Interviewer: The target is Gem-associated protein 6 from Mollusca, with this sequence: MTDEESEDLHVIFKKDPEEWMQYVYKQVSITTDDERDHIGWVYTVDPVSETFVLVRFSGEKYKLELVFGHAVRTVTILNDSTETNKERLDRLFRYDTFNNLSQEELKKKQKLLKLWLCKNRIPVTVSGSNGELLTVSDALIIKPPYGPEDCCGTNEIILGRIQGLIKNMPPDHDQW

The starting minibinder is: NLYNEEVIATFYAPSDDLTDEELEALARIIIMFERAGITVRSTNEELMKNVDKLVAEYKREQQ

Structure prediction before any mutation:
């Protein structure tokens, strides 16, 4: 129903929930009702509350800013190249793991990787506050989902060896 | 999910007192990040107490 001069047009925008998806993976400036600007890369928008999850990169670190939809006055796209940062955002939040593996599957994958490294005579310790990390010889940490890209360490020789072992891990543990 | 990476987030809302809807949104977002192995916290301890209760309730309902 179209009344002349209905109070506010965002009733119409609430009927188009995919409108917010156009911002995902782009750099935006969000102006809030107090006229402050919030600049960051949109990781996602909560569809119920229309809350923006912004990522601001600072070197290797990042910060999150959550801007609730009720506070949003305008959204301006500053950089609309989704390919520029999609990989960086997906790596940061482990997009594959979030979509593909349950908590139980992650624990099983950790157990299998630990057995594989042990078979290859590599000492591994379970670490982290929830037992989620694998530490190799105090030199390298392997994070969920325990792929080659999830290894963190400064020793290139150890890093390369562990990454190689992960890449060559047999898909069927019966062959171990 | 099994990951202890902690991130301090800035929460911006139209008022200092969050509505029930805003608290529920924050709980959903915290659970989303936990599934990605990221623990999201705020320096506002009173806010986090309320949100932690909702997160714990949602986790019980999902189990």
């Amino acid at each position: 129903m179209t009344d002349e001069e209905s109070e506010d047009l965002h009733v119409i925008f609430k009927k188009d929930p995919e409108e917010w998806m156009q911002y995902v993976y782009k750099q935006v400036s969000i102006t809030t009702d107090d006229e402050r600007d919030h600049i960051g890369w949109v990781y996602t928008v909560d569809p119920v509350s229309e809350t923006f999850v912004l990522v601001r990169f600072s070197g290797e670190k990042y910060k999150l800013e959550l801007v609730f939809g009720h506070a949003v006055r305008t959204v301006t796209i500053l950089n609309d190249s989704t390919e520029t940062n999609k990989e960086r955002l997906d790596r940061l939040f482990r997009y594959d793991t979030f979509n593909n593996l349950s908590q139980e599957e992650l624990k099983k994958k950790q157990k299998l990787l630990k057995l594989w490294l042990c078979k290859n005579r590599i000492p591994v310790t379970v670490s982290g506050s929830n037992g989620e990390l694998l530490t190799v010889s105090d030199a390298l940490i392997i994070k969920p989902p325990y792929g080659p890209e999830d290894c963190c360490g400064t020793n290139e020789i150890i890093l390369g060896r562990i990454q190689g072992l992960i890449k060559n891990m047999p898909p069927d543990h019966d062959q171990w | 999910n099994l990951y202890n990476e902690e991130v301090i987030a800035t929460f911006y809302a139209p008022s200092d007192d969050l509505t029930d809807e805003e608290l529920e949104a924050l709980a959903r977002i915290i659970i989303m990040f936990e599934r990605a192995g990221i623990t999201v916290r705020s320096t506002n301890e009173e806010l986090m107490k309320n949100v932690d209760k909702l997160v714990a309730e949602y986790k019980r309902e999902q189990q």

Designer: Every structure and binding outcome here is a prediction, with no experimental measurement behind it.

Interviewer: Where does the binder mutant N4L stand relative to the starting design, our template?

Designer: Behind it in predicted binding. N4 sits in a loop and only grazes the target's E132. With leucine there, the binder cannot be placed reliably on the target, and so faint an original contact does not explain why.

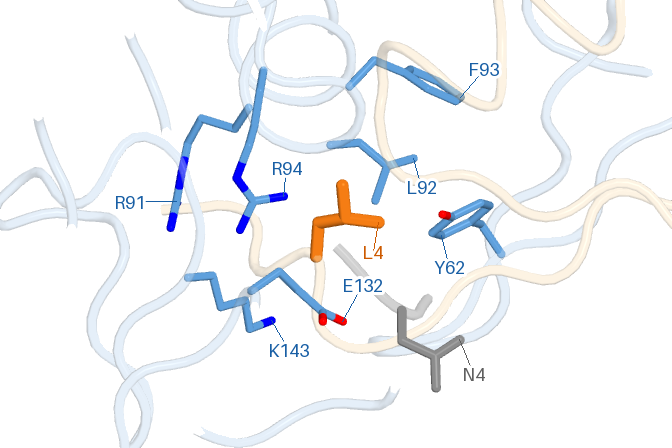
N4L laid onto the template's pose near target Y62, E132 and K143, with the old side chain gray, the new one orange and target residues blue. Only one of the repeated predictions is pictured each time, with dashes for its possible hydrogen bonds; the discussion ignores those that don't recur across predictions.

Interviewer: How does binding shift, if at all, with N1D?

Designer: It is predicted to shift downward. Neither residue at this loop position holds a steady contact with the target. Elsewhere, binder Y3 loses target K143 and binder R28 loses target V48, so the added negative charge may act indirectly.

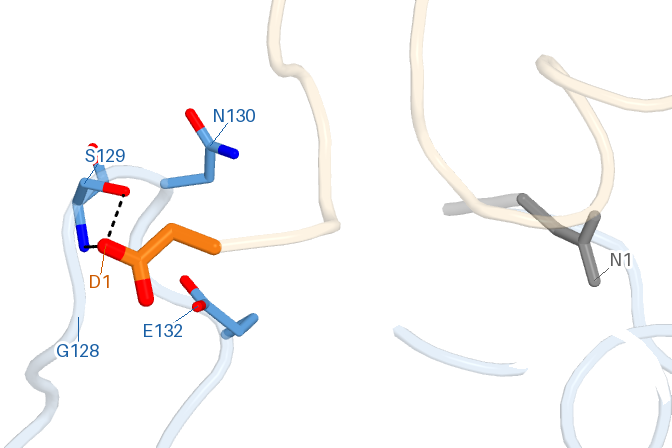
N1D near target G128, S129, N130 and E132, with the old binder laid onto the new pose.

Interviewer: Does R28W lose affinity for the target?

Designer: Yes, predicted affinity is lost. R28, in the binder's first helix, forms a salt bridge with target D46 and rests against target V48. The mutant has no dependable bound arrangement, plausibly because tryptophan's bulky, neutral rings cannot replace the charge pairing.

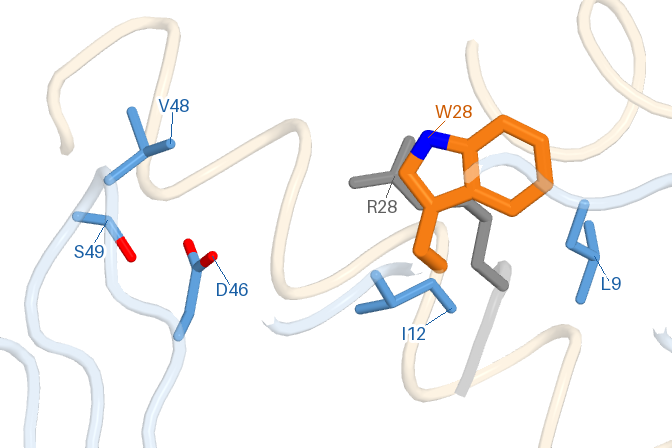
R28W beside target D46, V48 and S49.

Interviewer: Does T10L favour binding or disfavour it?

Designer: The prediction disfavours it. T10, in the binder's second strand, makes backbone hydrogen bonds with target L64 and L66 and lies against target E65. The mutant's placement is uncertain. Threonine's beta-branched side chain suits an extended strand, so leucine may support that pairing less well.

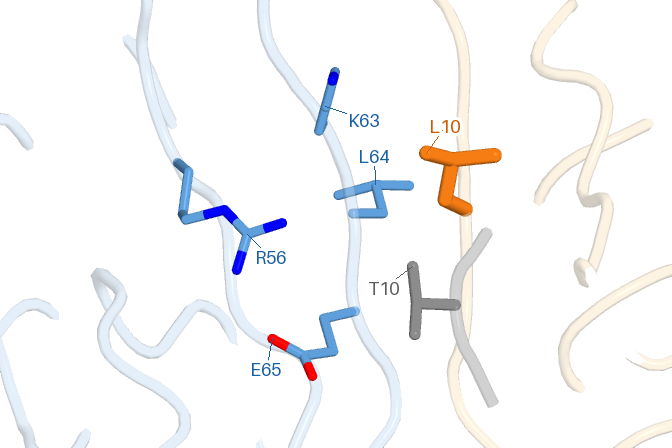
T10L beside target K63, L64 and E65.

Interviewer: Does I29T improve or worsen binding?

Designer: It worsens modelled binding. From the first helix, I29 nestles against the target's T51, V53 and L66. Threonine leaves no well-defined complex, probably because it is smaller and brings a hydroxyl to a largely nonpolar patch.

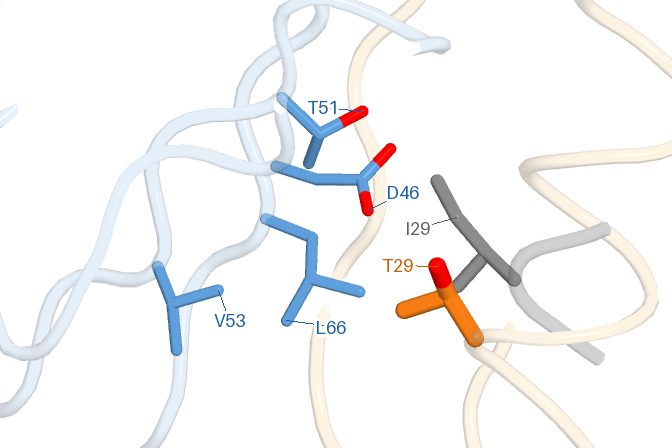
I29T among target T51, V53 and L66.

Interviewer: Where does E22T stand against the template?

Designer: Behind it, by prediction. E22, in the first helix, lies against target F68, and the mutant cannot be positioned with confidence. Even a charged residue can offer its methylene groups to an aromatic ring, and threonine may lack the reach.

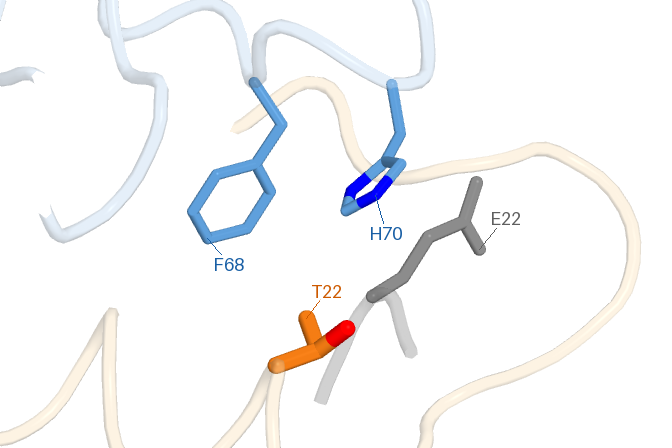
E22T near target F68 and H70.

Interviewer: Which way, if any, does E5G move binding?

Designer: Downward, as computed. E5, in the first strand, both touches target Y62 and hydrogen-bonds to it. With glycine, the binding geometry is unresolved. Removing the side chain rules out its contacts and may also loosen the strand.

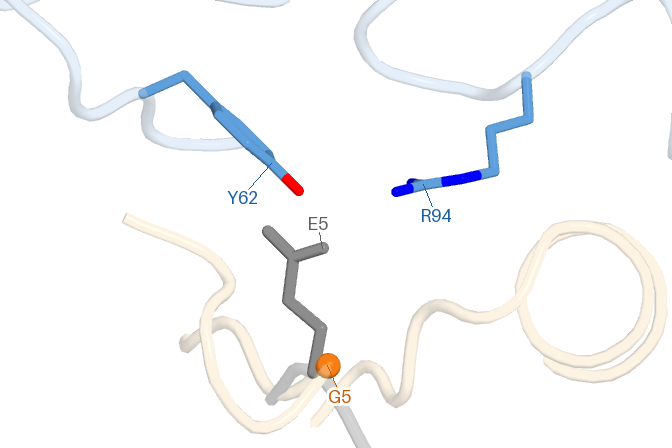
E5G laid onto the template's pose near target Y62 and R94.

Interviewer: Does P14A cost any affinity?

Designer: No, it gains predicted affinity and becomes the template. Both proline and alanine in this loop touch target H70 and A71. The binder repositions, with its F33 reaching target Y43 and its Y3 leaving target P144. Releasing proline's backbone constraint may allow a better overall fit.

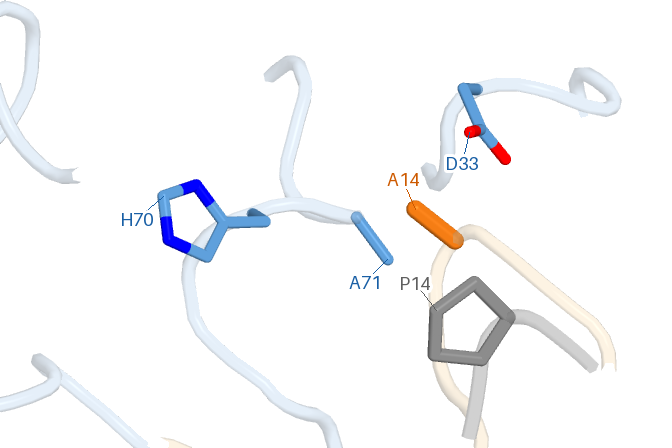
P14A beside target D33, H70 and A71.

Interviewer: Is L18F favourable or unfavourable for binding?

Designer: Unfavourable, in the prediction. This loop position contacts target F68 with either side chain, but the binder moves and its F33 loses target Y43. The larger ring may be accommodated only at the expense of fit elsewhere.

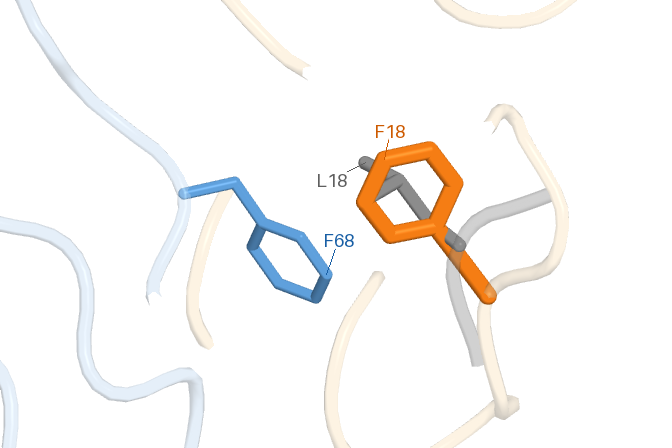
L18F beside target F68, with the old binder laid onto the new pose.

Interviewer: Can you tell me whether F11Y improves or worsens binding?

Designer: It improves predicted binding, so the template now carries P14A+F11Y. In the second strand, F11 leans on target L66. Tyrosine keeps that contact and adds target F68. The benefit likely comes from retaining the ring while extending its reach.

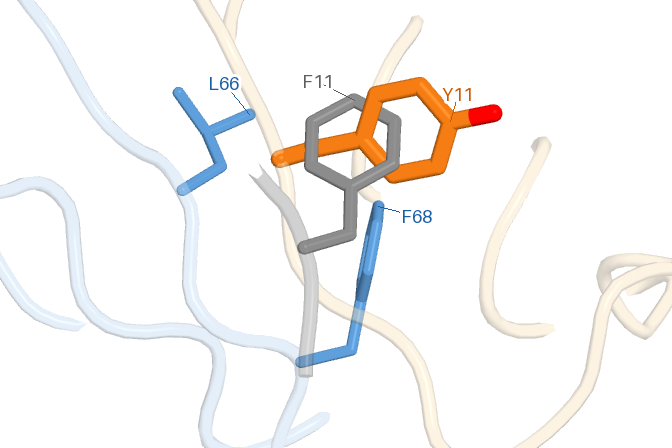
F11Y beside target L66 and F68.

Interviewer: Where does A25T stand relative to that template?

Designer: Far behind in predicted binding. A25, in the first helix, just brushes target D46, S49, T51 and F68. Threonine presses against D46 and S49 and hydrogen-bonds to both. The binder shifts, its E5 gaining contact with target Y62 and its I29 losing target T51. The space seems too tight for a branched residue, and new hydrogen bonds need not repay a disturbed fit.

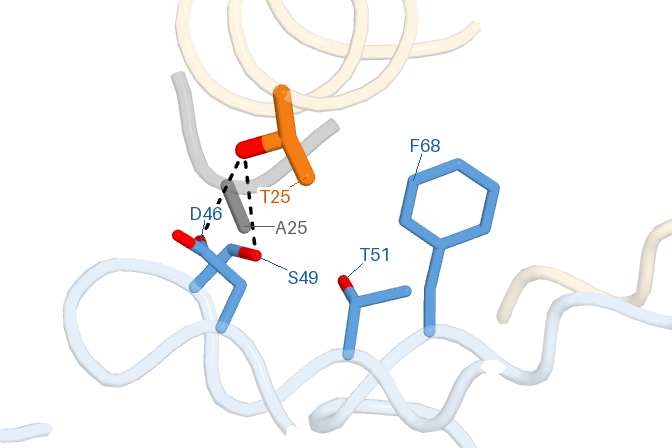
A25T among target D46, S49, T51 and F68.

Interviewer: How does binding shift, if at all, with Y12D?

Designer: Sharply downward, as modelled. Y12, in the second strand, lies against target T32, D34, H38 and A71, hydrogen-bonds to target D33 and D34, and pairs its backbone with target L66 and F68. Aspartate yields no trustworthy complex. It removes the ring, and its charge is probably repelled by those two aspartates.

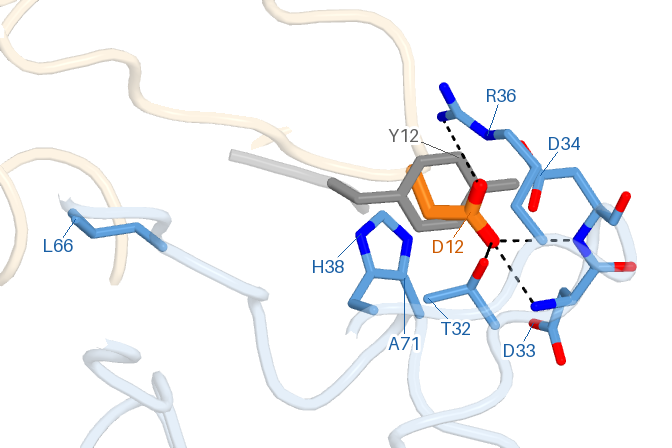
Y12D near target T32, D33, D34, H38 and A71.

Interviewer: Does Y12M lose affinity?

Designer: Yes, a great deal of predicted affinity, and again the binder's placement is unclear. Methionine is uncharged, so repulsion cannot explain both mutants. More likely the site depends on tyrosine's combination of a flat ring and a hydrogen-bonding hydroxyl.

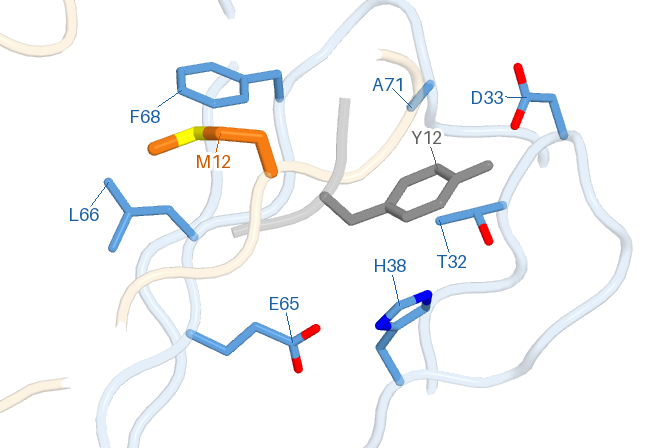
Y12M laid onto the template's pose near target T32, D33, H38 and A71.

Interviewer: Does E22P favour binding or disfavour it?

Designer: It is predicted to disfavour it strongly, and no clear bound arrangement emerges. Like threonine, proline probably cannot reproduce glutamate's contact with target F68. It also restricts the backbone and lacks an amide hydrogen, which may distort the first helix.

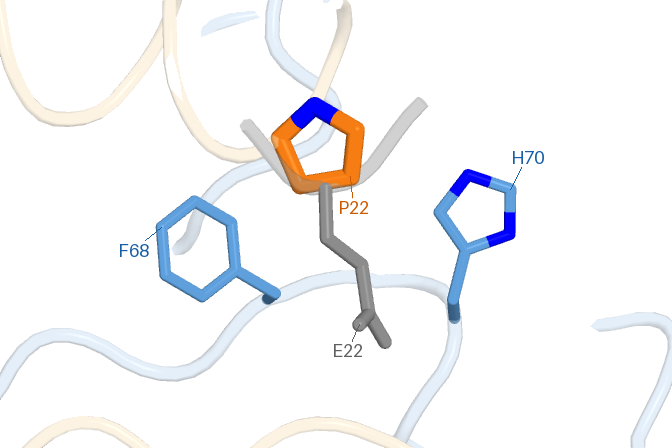
E22P near target F68 and H70.

Interviewer: Is binding better or worse with R28T?

Designer: Much worse, by prediction, with no reliable fit to the target. Threonine is short and neutral, whereas arginine reaches target V48 and pairs with target D46. Since both a large and a small neutral replacement fall behind, the salt bridge is the likely common loss.

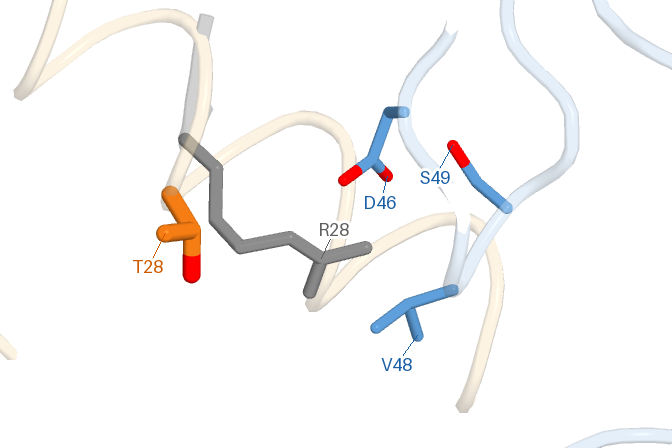
R28T beside target D46, V48 and S49.

Interviewer: Where does A9V stand against the template?

Designer: Ahead in predicted binding, making the template P14A+F11Y+A9V. A9, in the loop just before the second strand, touches target L64. Valine reaches both L64 and L66 as the binder adjusts its position. Its two extra carbons probably fill out the hydrophobic contact with these leucines.

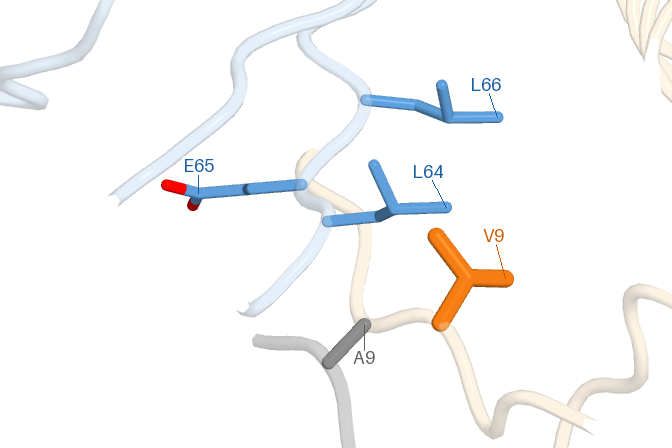
A9V beside target L64, E65 and L66.

Interviewer: Does binding shift with L26A?

Designer: It shifts downward in the model. L26, in the first helix, only skims target L66, and alanine skims target L66 and F68. Binder E5 also loses its hydrogen bond to target Y62. The local contacts explain little, though leucine may help support the binder's own fold.

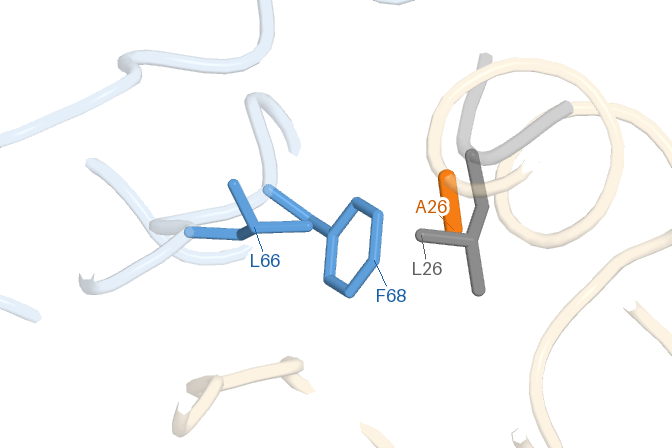
L26A near target L66 and F68.

Interviewer: Does Y58R lose affinity?

Designer: No, predicted affinity is about the same, and the template keeps Y58. In the second helix, neither tyrosine nor arginine makes a lasting contact with the target, which fits the neutral outcome.

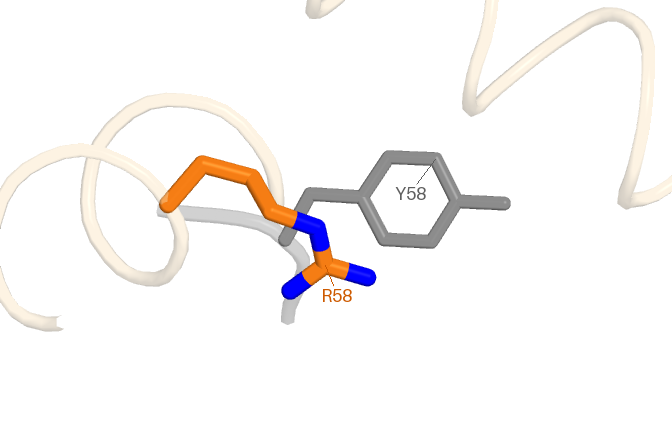
Y58R, with no target residue close enough to be drawn.

Interviewer: Does F33W favour binding or disfavour it?

Designer: The prediction disfavours it. F33, in the first helix, sits against target V53, L64 and F93. Tryptophan keeps the first two but trades F93 for target Y43, while binder M32 loses target T44. The larger ring system seems to fit this hydrophobic patch less well and to disturb its neighbour.

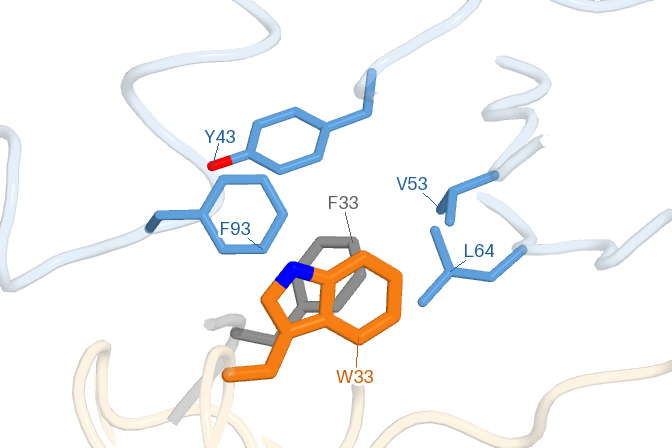
F33W among target Y43, V53, L64 and F93.

Interviewer: Which design is best overall?

Designer: The one carrying A9V+F11Y+P14A, which is predicted to bind far better than the start, with a confidently modelled interface. Its sequence is: NLYNEEVIVTYYAASDDLTDEELEALARIIIMFERAGITVRSTNEELMKNVDKLVAEYKREQQ

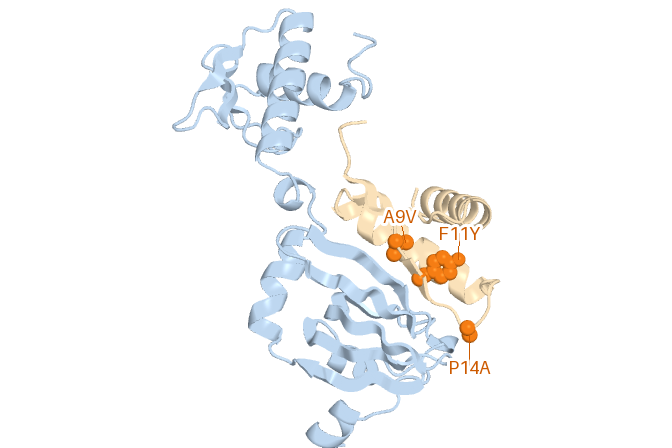
The whole final complex, with the target pale blue, the binder pale orange and the side chains of A9V+F11Y+P14A as orange spheres.

Interviewer: What does this target want from a binder?

Designer: The predictions favour a strand that pairs with the target's backbone at L64, L66 and F68, here through binder T10 and Y12. Tyrosine at 12 appears especially important, offering a ring to target T32, H38 and A71 and a hydrogen bond to target D33. Around that strand they favour modest changes: valine at 9 for the two target leucines, tyrosine at 11 for target L66 and F68, and alanine over proline at 14.

On the binder's first helix, they favour I29 and F33 for the hydrophobic surface around target V53, positively charged R28 opposite target D46, a small alanine at 25 and leucine at 26. They also support keeping binder L18 and E22 against target F68, and binder E5 at target Y62.

They argue against removing the ring at binder position 12 or the charge at 28, putting proline or threonine at 22, making 29 small and polar, and adding bulk at 18, 25 or 33. Even binder N1 and N4, with little or no target contact, cannot be assumed free to change.